# Side-chain replacements in a nanobody against an ArsR family regulator

The nanobody covers a surface of its target, a bacterial DNA-binding transcriptional regulator of the ArsR family, made of a helix, the loop leading into it and the neighbouring strands. All structures and binding effects described here are computed, and none has been measured.

Target sequence: MENKSASKALSALGQETRLRVFRLLVQAGRGGKLAGDIAQELALPGATLSFHLKELGTAGLINAEQRGRTICYRADFQAMNALLAYLTENCCAGDDGCAGDMRC

Starting nanobody: QVQLVESGGGLVQAGGSLRLSCAASESILSFDEMGWFRQAPGPEREFVATINLRTGKLYYRNSVKGRFTISRDNAKNTVYLQMNNMKPEDTAVYYCAALRLYYDGSYYDNLYWGQGTQVTVSS

Backbone model:
Amino acid sequence: MENKSASKALSALGQETRLRVFRLLVQAGRGGKLAGDIAQELALPGATLSFHLKELGTAGLINAEQRGRTICYRADFQAMNALLAYLTENCCAGDDGCAGDMRC
Amino acid sequence: QVQLVESGGGLVQAGGSLRLSCAASESILSFDEMGWFRQAPGPEREFVATINLRTGKLYYRNSVKGRFTISRDNAKNTVYLQMNNMKPEDTAVYYCAALRLYYDGSYYDNLYWGQGTQVTVSS
């Protein structure tokens, strides 16, 4: 994952409503949720939810799958795991052999 | 081709009032929900007020509740935002939005936008 993509994902998650929506979809797992169910559970107006789903989709954090006359929204677990891996990659590289030394 | 045209933006002093209009190119009864979002310099676009055109239910951002009123005129295909007791933090580009649901309440990519109108509140 590139720095630009990580920044875009973090910006999308840095908004309270989008974070609530994303966490709800993560908790729903691979089964996902319908927009109407998301709106009801989070007490959101439809236009507000539609705006935030678009922002999350554009950021690559969720997928929409049309099945006949329904659209199922899901967290993109590969994108989520890539973001977490990017944030933690090379953790403590500055501790090169100096474990326990707290000097700045 | 859905078109939304905002009007009524401008400069107002703190404590003043403005009324925004959003004229739709078709009957507003063809939409499920209409309303207003705004974007200040730097911050992302945020919800302001919407009206569910099927039920008449009104929704307001907490910071504008009691100061702003959303209303509609079906005959003119227009939605209004009356903004009273305006504050410098209300300064933004205001966007009209319209939601049309497909099938079983899908919201993705069914939100239409106007071009925006600048509102500036001076101290």

Numbering runs sequentially along each chain and follows no antibody scheme. Initially, the nanobody's framework, CDR1 and CDR2 gather around target Pro45 to Phe51, while CDR3 reaches across the helix to the strands. Every replacement is in the nanobody, and each candidate is compared with the parent, the best design so far.

## Gly105Phe/Tyr107Pro

In CDR3, Gly105 has no steady target contact, while Tyr107 packs against target Ala35, Gly46 and Ser50, with a backbone hydrogen bond to Ser50. Predicted binding is improved, and this candidate becomes the parent.

Phe105 touches target Gln66. Pro107 lies against target Ala64, Ile71 and Tyr73, making a backbone hydrogen bond to Tyr73, and nanobody Tyr108 gains target Ile62. Proline's rigid ring may settle the loop against the strands, although either replacement could supply the gain.

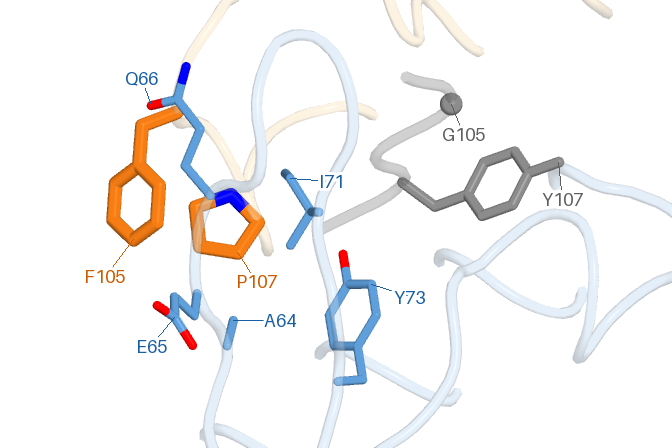
Tyr107Pro and Gly105Phe near target Ala64, Gln66, Ile71 and Tyr73, with the old binder laid onto the new pose, old side chains gray, new ones orange and target residues blue. Dashes in these pictures mark polar contacts in a single prediction; the description keeps to bonds found in a majority of the models.

## Asp109Leu/Asn110His

Further along CDR3, Asp109 forms a salt bridge with target Lys54, and Asn110 hydrogen bonds to target Ser50. The predicted effect is strongly negative.

No reliable binding arrangement emerges. Leucine cannot pair with a charge, and histidine has a different reach from asparagine, so both polar links to the helix may be compromised.

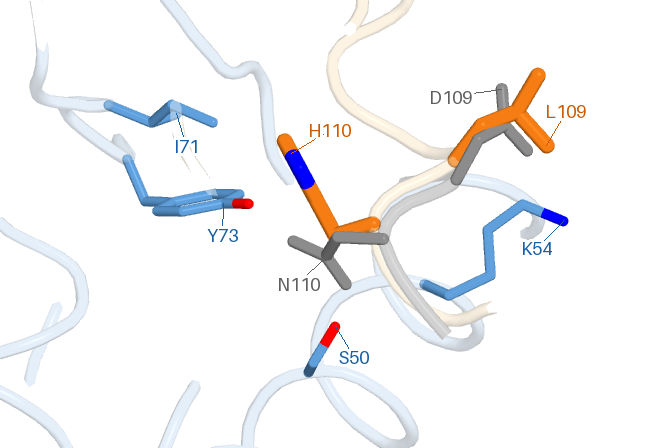
Asn110His and Asp109Leu with target Ser50 and Lys54.

## Tyr59Ile/Tyr108Ser

Tyr59 in CDR2 rests on target Pro45. Tyr108 in CDR3 spans target Leu53, Lys54, Gly57, Ile62, Ala64 and Tyr73, between helix and strands. Predicted binding is greatly reduced.

The model cannot place this nanobody with confidence. Serine is probably too small for that largely nonpolar patch, and isoleucine lacks a flat face for the proline.

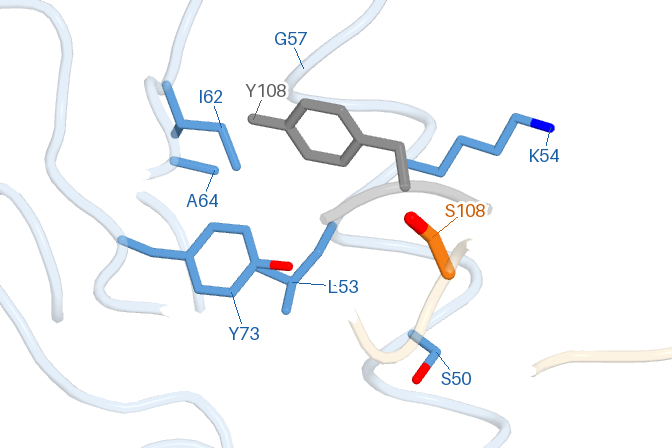
Tyr108Ser among target Leu53, Lys54, Gly57, Ile62 and Tyr73.

## Leu99Lys/Tyr108Asp

Leu99 in CDR3 covers target Gly46 and Ala47 at the start of the helix, and Tyr108 occupies the patch between helix and strands. This pair has a large negative predicted effect.

The complex is too uncertain to assign contacts. Both replacements put charges on largely nonpolar surfaces, where shedding water is likely to be costly.

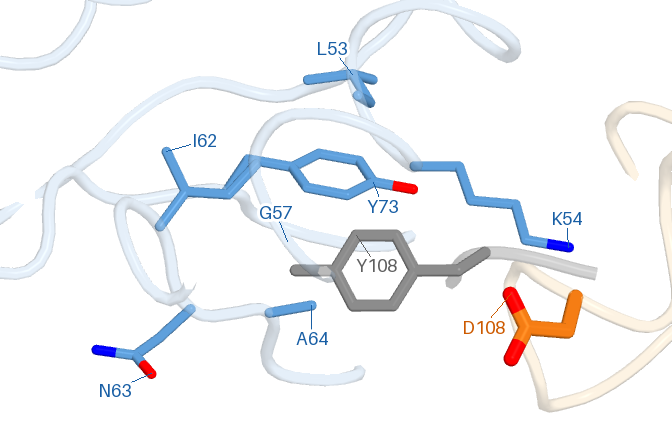
Tyr108Asp near target Leu53, Lys54, Ile62 and Tyr73, with the candidate laid onto the earlier design's pose.

## Glu33His/Leu111Ile

Glu33 in CDR1 packs along target Pro45 to Ala47 and hydrogen bonds to the backbone of Gly46 and Ala47. Leu111 in CDR3 touches target Ala47, Ser50 and Phe51. Predicted binding is sharply reduced.

No dependable pose results. A carboxylate suits the exposed backbone NH groups at the start of a helix, and histidine may be a poor substitute, though the change in branching at 111 accompanies it.

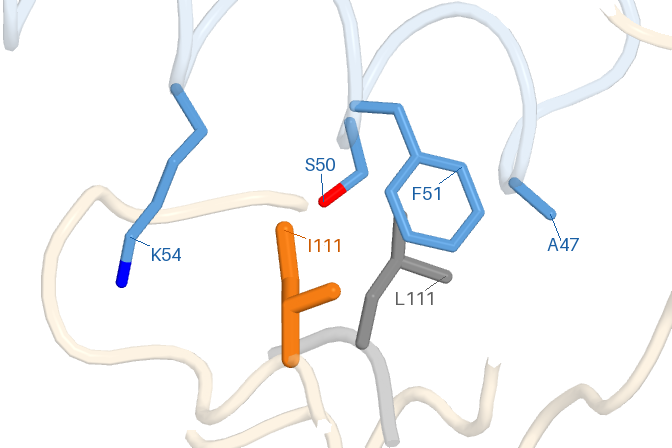
Leu111Ile beside target Ala47, Ser50 and Phe51.

## Thr50Val/Tyr59Trp

In CDR2, Thr50 only grazes target Pro45 and Ala47, while Tyr59 lies against Pro45. The predicted effect is positive, and the parent now carries both replacements alongside Phe105 and Pro107.

Val50 packs on target Pro45, and Trp59 covers both Leu44 and Pro45. Nanobody Phe47 gains target Thr48, while Glu33 stops packing on target Ala47. Exchanging a hydroxyl for a methyl and enlarging the aromatic ring plausibly enclose the proline better, though their contributions cannot be separated.

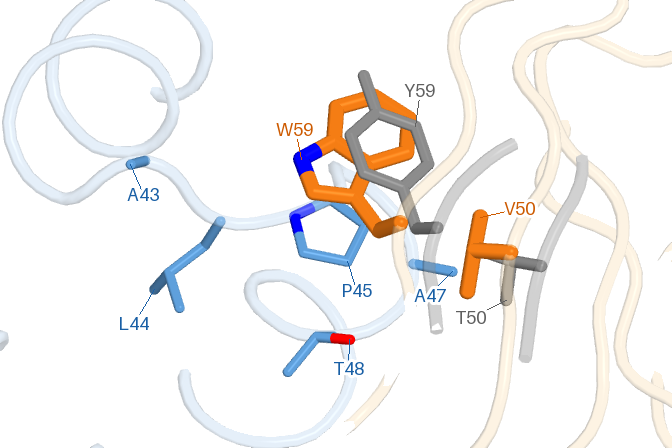
Tyr59Trp and Thr50Val around target Leu44, Pro45 and Ala47.

## Tyr103Asp/Leu111Asn

Tyr103 in CDR3 packs against target Arg69 and makes a backbone hydrogen bond to Gln66. Leu111 sits on target Ala47, Ser50 and Phe51. Predicted binding is reduced.

Asp103 finds no steady partner. Asn111 touches target Ala47 and hydrogen bonds to its backbone but leaves Ser50 and Phe51, while nanobody Asn110 switches to a backbone hydrogen bond with Ser50. The new polar bonding apparently fails to repay the lost packing.

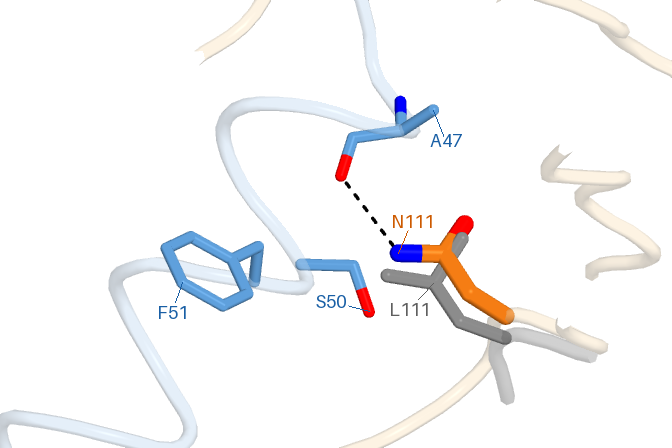
Leu111Asn with target Ala47, Ser50 and Phe51.

## Tyr108Glu/Leu111Phe

In the current parent, Tyr108 contacts target Leu53, Lys54, Gly57, Ile62 and Tyr73, and Leu111 adjoins target Phe51. Here the predicted effect is severely negative.

The nanobody's position is left uncertain. Glutamate brings charge to a mostly nonpolar site, and phenylalanine may crowd the helix.

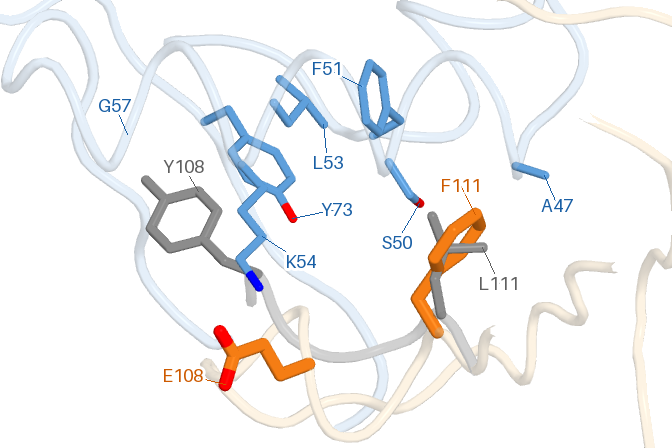
Tyr108Glu and Leu111Phe near target Phe51, Leu53, Lys54 and Tyr73, with the candidate laid onto the earlier design's pose.

## Leu99Lys/Tyr108Met

These replacements remove the leucine over target Gly46 and Ala47 and the tyrosine linking helix to strands. The candidate shows reduced predicted binding.

Lys99 keeps the leucine's contacts. Met108 touches target Gly57, Ile62, Asn63, Ala64 and Tyr73 but loses Leu53 and Lys54 on the helix. The setback is smaller than with Leu99Lys/Tyr108Asp, suggesting that a nonpolar chain suits this site better than a carboxylate, although the parents differ.

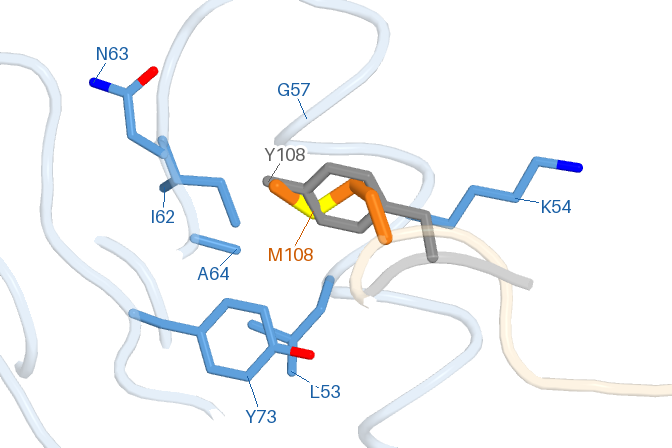
Tyr108Met among target Leu53, Gly57, Ile62, Ala64 and Tyr73.

## Trp59Leu/Pro107Met

Trp59 covers target Leu44 and Pro45. Pro107 packs on target Ala64, Ile71 and Tyr73, with its backbone bonded to Tyr73. Predicted binding is reduced by a wide margin.

The model settles on no convincing complex. Both new residues are hydrophobic, so the loss of a broad ring at 59 or of backbone restraint at 107 may be responsible.

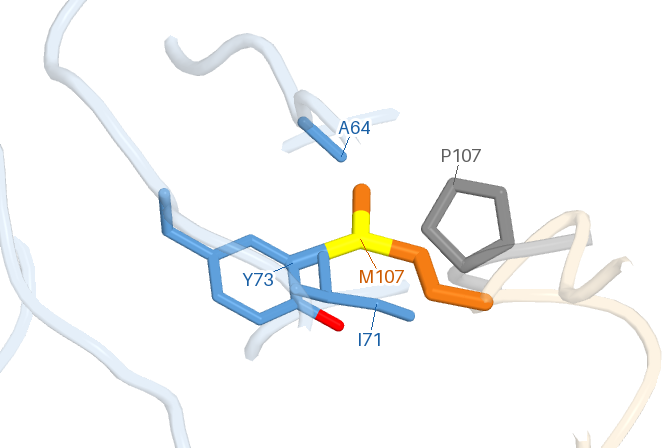
Pro107Met beside target Ala64, Ile71 and Tyr73.

## Tyr108Phe/Leu111Ile

Tyr108, between the target's helix and strands, loses its hydroxyl, and Leu111, on target Ala47, Ser50 and Phe51, becomes its isomer. Predicted binding is essentially unchanged, so the parent is kept.

Phe108 retains the tyrosine's contacts and adds target Asn63 and Ala64, while Ile111 matches leucine's. Nanobody Tyr102 also reaches target Arg69. The hydroxyl appears dispensable, and the tolerance of Ile111 points toward Glu33His as the likelier problem in that earlier pair.

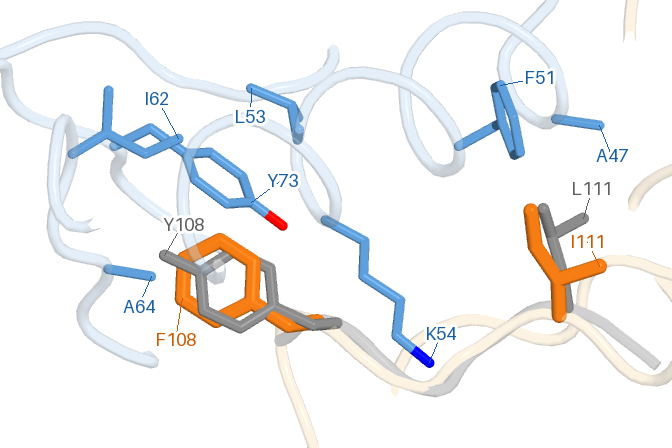
Tyr108Phe and Leu111Ile with target Ala47, Phe51, Leu53, Ile62 and Tyr73.

## Val50Thr/Tyr108Asp

Val50, which packs on target Pro45, reverts to threonine, and aspartate replaces the ring lying over target Leu53 and Ile62. A large negative effect is predicted.

Thr50 only brushes target Pro45 and Ala47, and Asp108 has no stable contact. Nanobody Phe47 loses target Thr48, and Pro107 loses its bond to target Tyr73. Both ends of the interface appear to loosen.

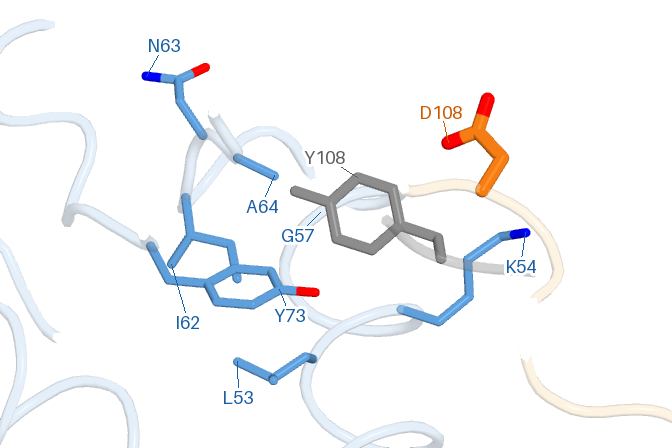
Tyr108Asp near target Leu53, Lys54, Ile62 and Tyr73.

## Phe105Gly/Tyr108Asp

Phe105 makes only marginal contact with target Gln66 in this parent, whereas Tyr108 packs broadly on helix and strands. Predicted binding is reduced.

Gly105 grazes target Gly36, and Asp108 scarcely meets target Ser50 and Ile71. Nanobody Asp109 and Asn110 lose their links to target Lys54 and Ser50, suggesting a displaced loop. The contacts do not explain why this loss is milder than in the preceding Asp108 candidates.

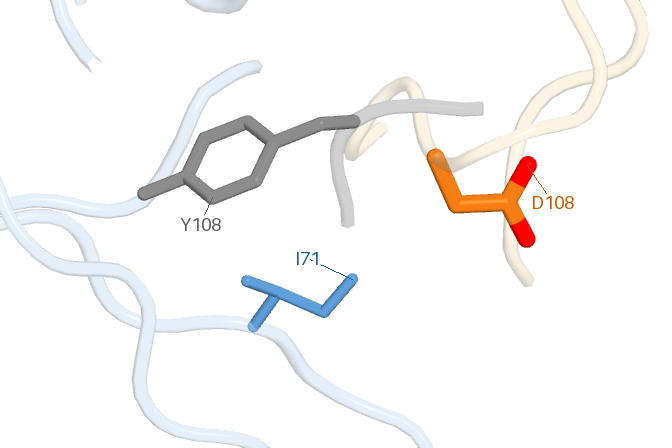
Tyr108Asp and target Ile71, with the old binder laid onto the new pose.

## Tyr108Asp/Asn110Arg

This candidate replaces the ring beside target Leu53 and Lys54 together with the asparagine bonded to target Ser50. Its predicted effect is strongly negative.

Asp108 hardly reaches target Lys54, and Arg110 lies against target Ile71 instead of bonding to Ser50. The Pro107 bond to target Tyr73 and the Asp109 salt bridge both disappear, so the disturbance seems to spread along CDR3.

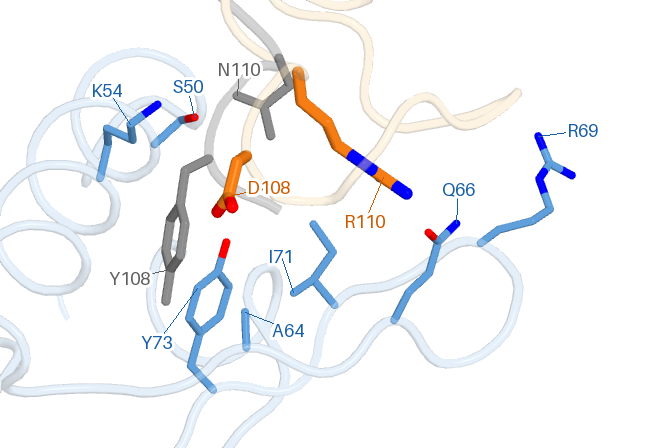
Tyr108Asp and Asn110Arg with target Ser50, Lys54, Ile71 and Tyr73.

## Trp59Tyr/Tyr108Glu

Trp59, over target Leu44 and Pro45, returns to tyrosine, while glutamate replaces Tyr108 between helix and strands. Predicted binding is much reduced.

Tyr59 preserves both contacts, but Glu108 merely skims target Lys54, and nanobody Leu111 loses target Ser50. This pattern points mainly to position 108, where a longer acid seems no substitute for the ring.

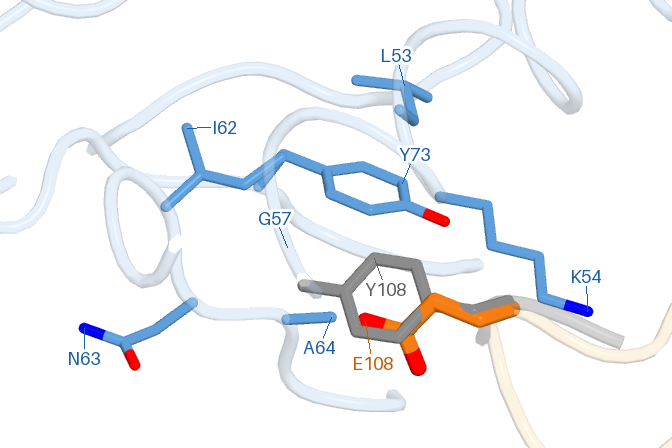
Tyr108Glu near target Leu53, Lys54, Ile62 and Tyr73.

## Val50Trp/Pro107Val

Val50 sits against target Pro45, and Pro107 against target Ala64, Ile71 and Tyr73. Together the replacements have a heavily negative predicted effect.

No trustworthy pose is found. Tryptophan may overfill the space at 50, while valine, though close to proline in size, lacks its backbone constraint.

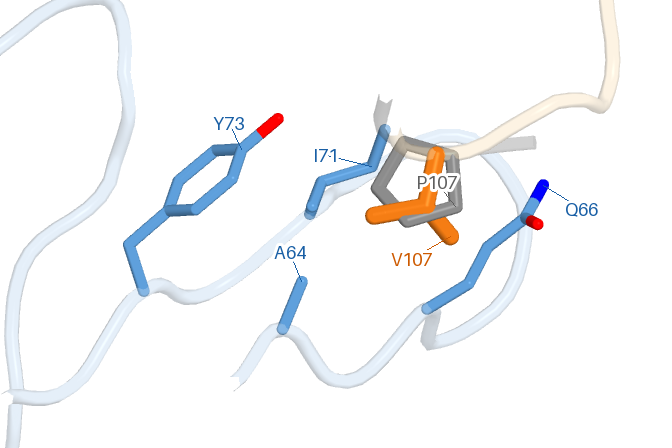
Pro107Val beside target Ala64, Ile71 and Tyr73.

## Trp59Tyr/Tyr108Asp

The tryptophan covering target Leu44 and Pro45 becomes tyrosine, and the tyrosine contacting target Leu53, Lys54 and Ile62 becomes aspartate. Predicted binding is greatly reduced.

Tyr59 keeps only target Pro45. Asp108 forms a salt bridge with target Lys54, but nanobody Asp109 loses its own, and Pro107 no longer bonds to target Tyr73. The salt bridge has simply changed hands, apparently leaving nothing to offset the missing ring.

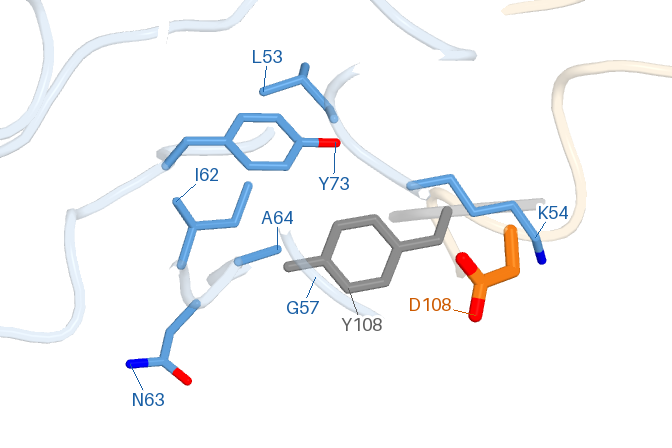
Tyr108Asp with target Leu53, Lys54, Ile62 and Tyr73.

## Trp59Ile/Leu99Gln

Trp59 and Leu99 cover adjoining parts of the target, Leu44 with Pro45 and Gly46 with Ala47. The predicted effect is negative and large.

The modelled complex is unreliable. Isoleucine offers less surface than tryptophan, and glutamine puts a polar amide over small nonpolar residues; either could weaken the fit.

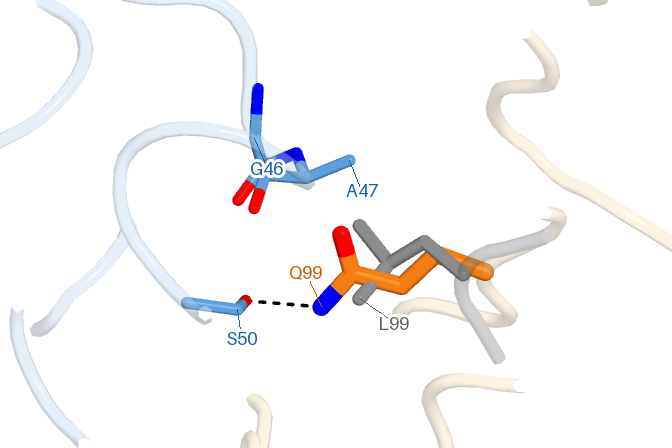
Leu99Gln near target Gly46, Ala47 and Ser50.

## Tyr103Lys/Leu111Ser

Tyr103 contacts target Gln66 and Arg69, while Leu111 lies on target Ala47, Ser50 and Phe51. Predicted binding is steeply reduced.

The nanobody has no well-defined placement. Lysine may be repelled by target Arg69, and serine probably leaves Phe51 poorly covered.

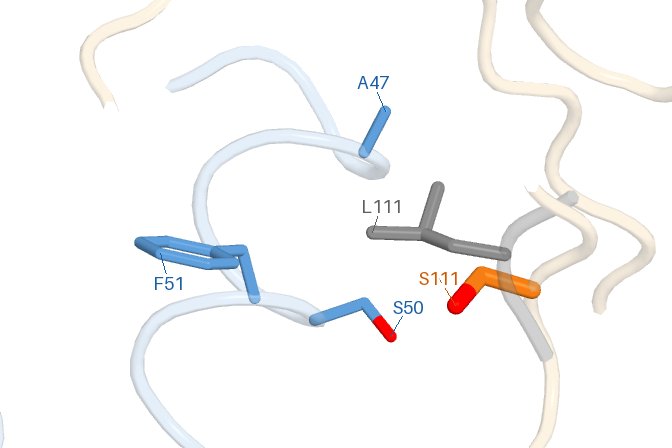
Leu111Ser beside target Ala47, Ser50 and Phe51.

## The resulting design

The best design is Thr50Val/Tyr59Trp/Gly105Phe/Tyr107Pro. Its predicted binding is greatly improved over the start, and its interface is modelled with confidence.

Final nanobody: QVQLVESGGGLVQAGGSLRLSCAASESILSFDEMGWFRQAPGPEREFVAVINLRTGKLWYRNSVKGRFTISRDNAKNTVYLQMNNMKPEDTAVYYCAALRLYYDFSPYDNLYWGQGTQVTVSS

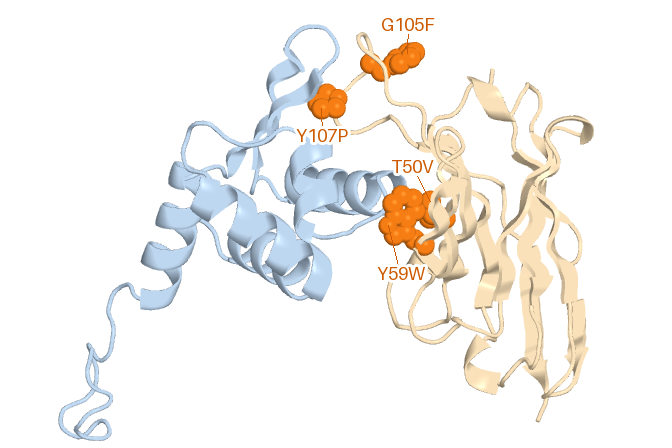
The whole final complex, with the target pale blue, the nanobody pale orange and side chains that differ from the start as orange spheres.

## What the target asks of a binder

Because replacements come in pairs, individual preferences remain inferences. The predictions favor an aromatic ring, tyrosine or phenylalanine, at nanobody position 108, between the target's helix and strands. Beside it they favor Pro107 against target Ile71 and Tyr73. Phe105 accompanies that proline but makes little contact, and its value is uncertain.

Around target Pro45, the favored combination is a compact nonpolar Val50 with a broad aromatic Trp59. Along the helix it is leucine at 99 and leucine or isoleucine at 111. Framework Phe37, Arg45 and Trp113 also pack on target Phe51 but remain untested.

The favored design keeps polar groups where they have specific partners: Glu33 at the backbone of target Gly46 and Ala47, Asp109 at target Lys54, Asn110 at target Ser50 and the untested Glu44 at target Arg18. It also keeps Tyr103 against target Arg69.

The predictions argue against acids or small polar residues at 108, polar residues at 99 and 111, charges at 103, nonaromatic residues at 59, and giving up proline at 107. On this surface, a new hydrogen bond or salt bridge is not expected to make up for lost nonpolar packing.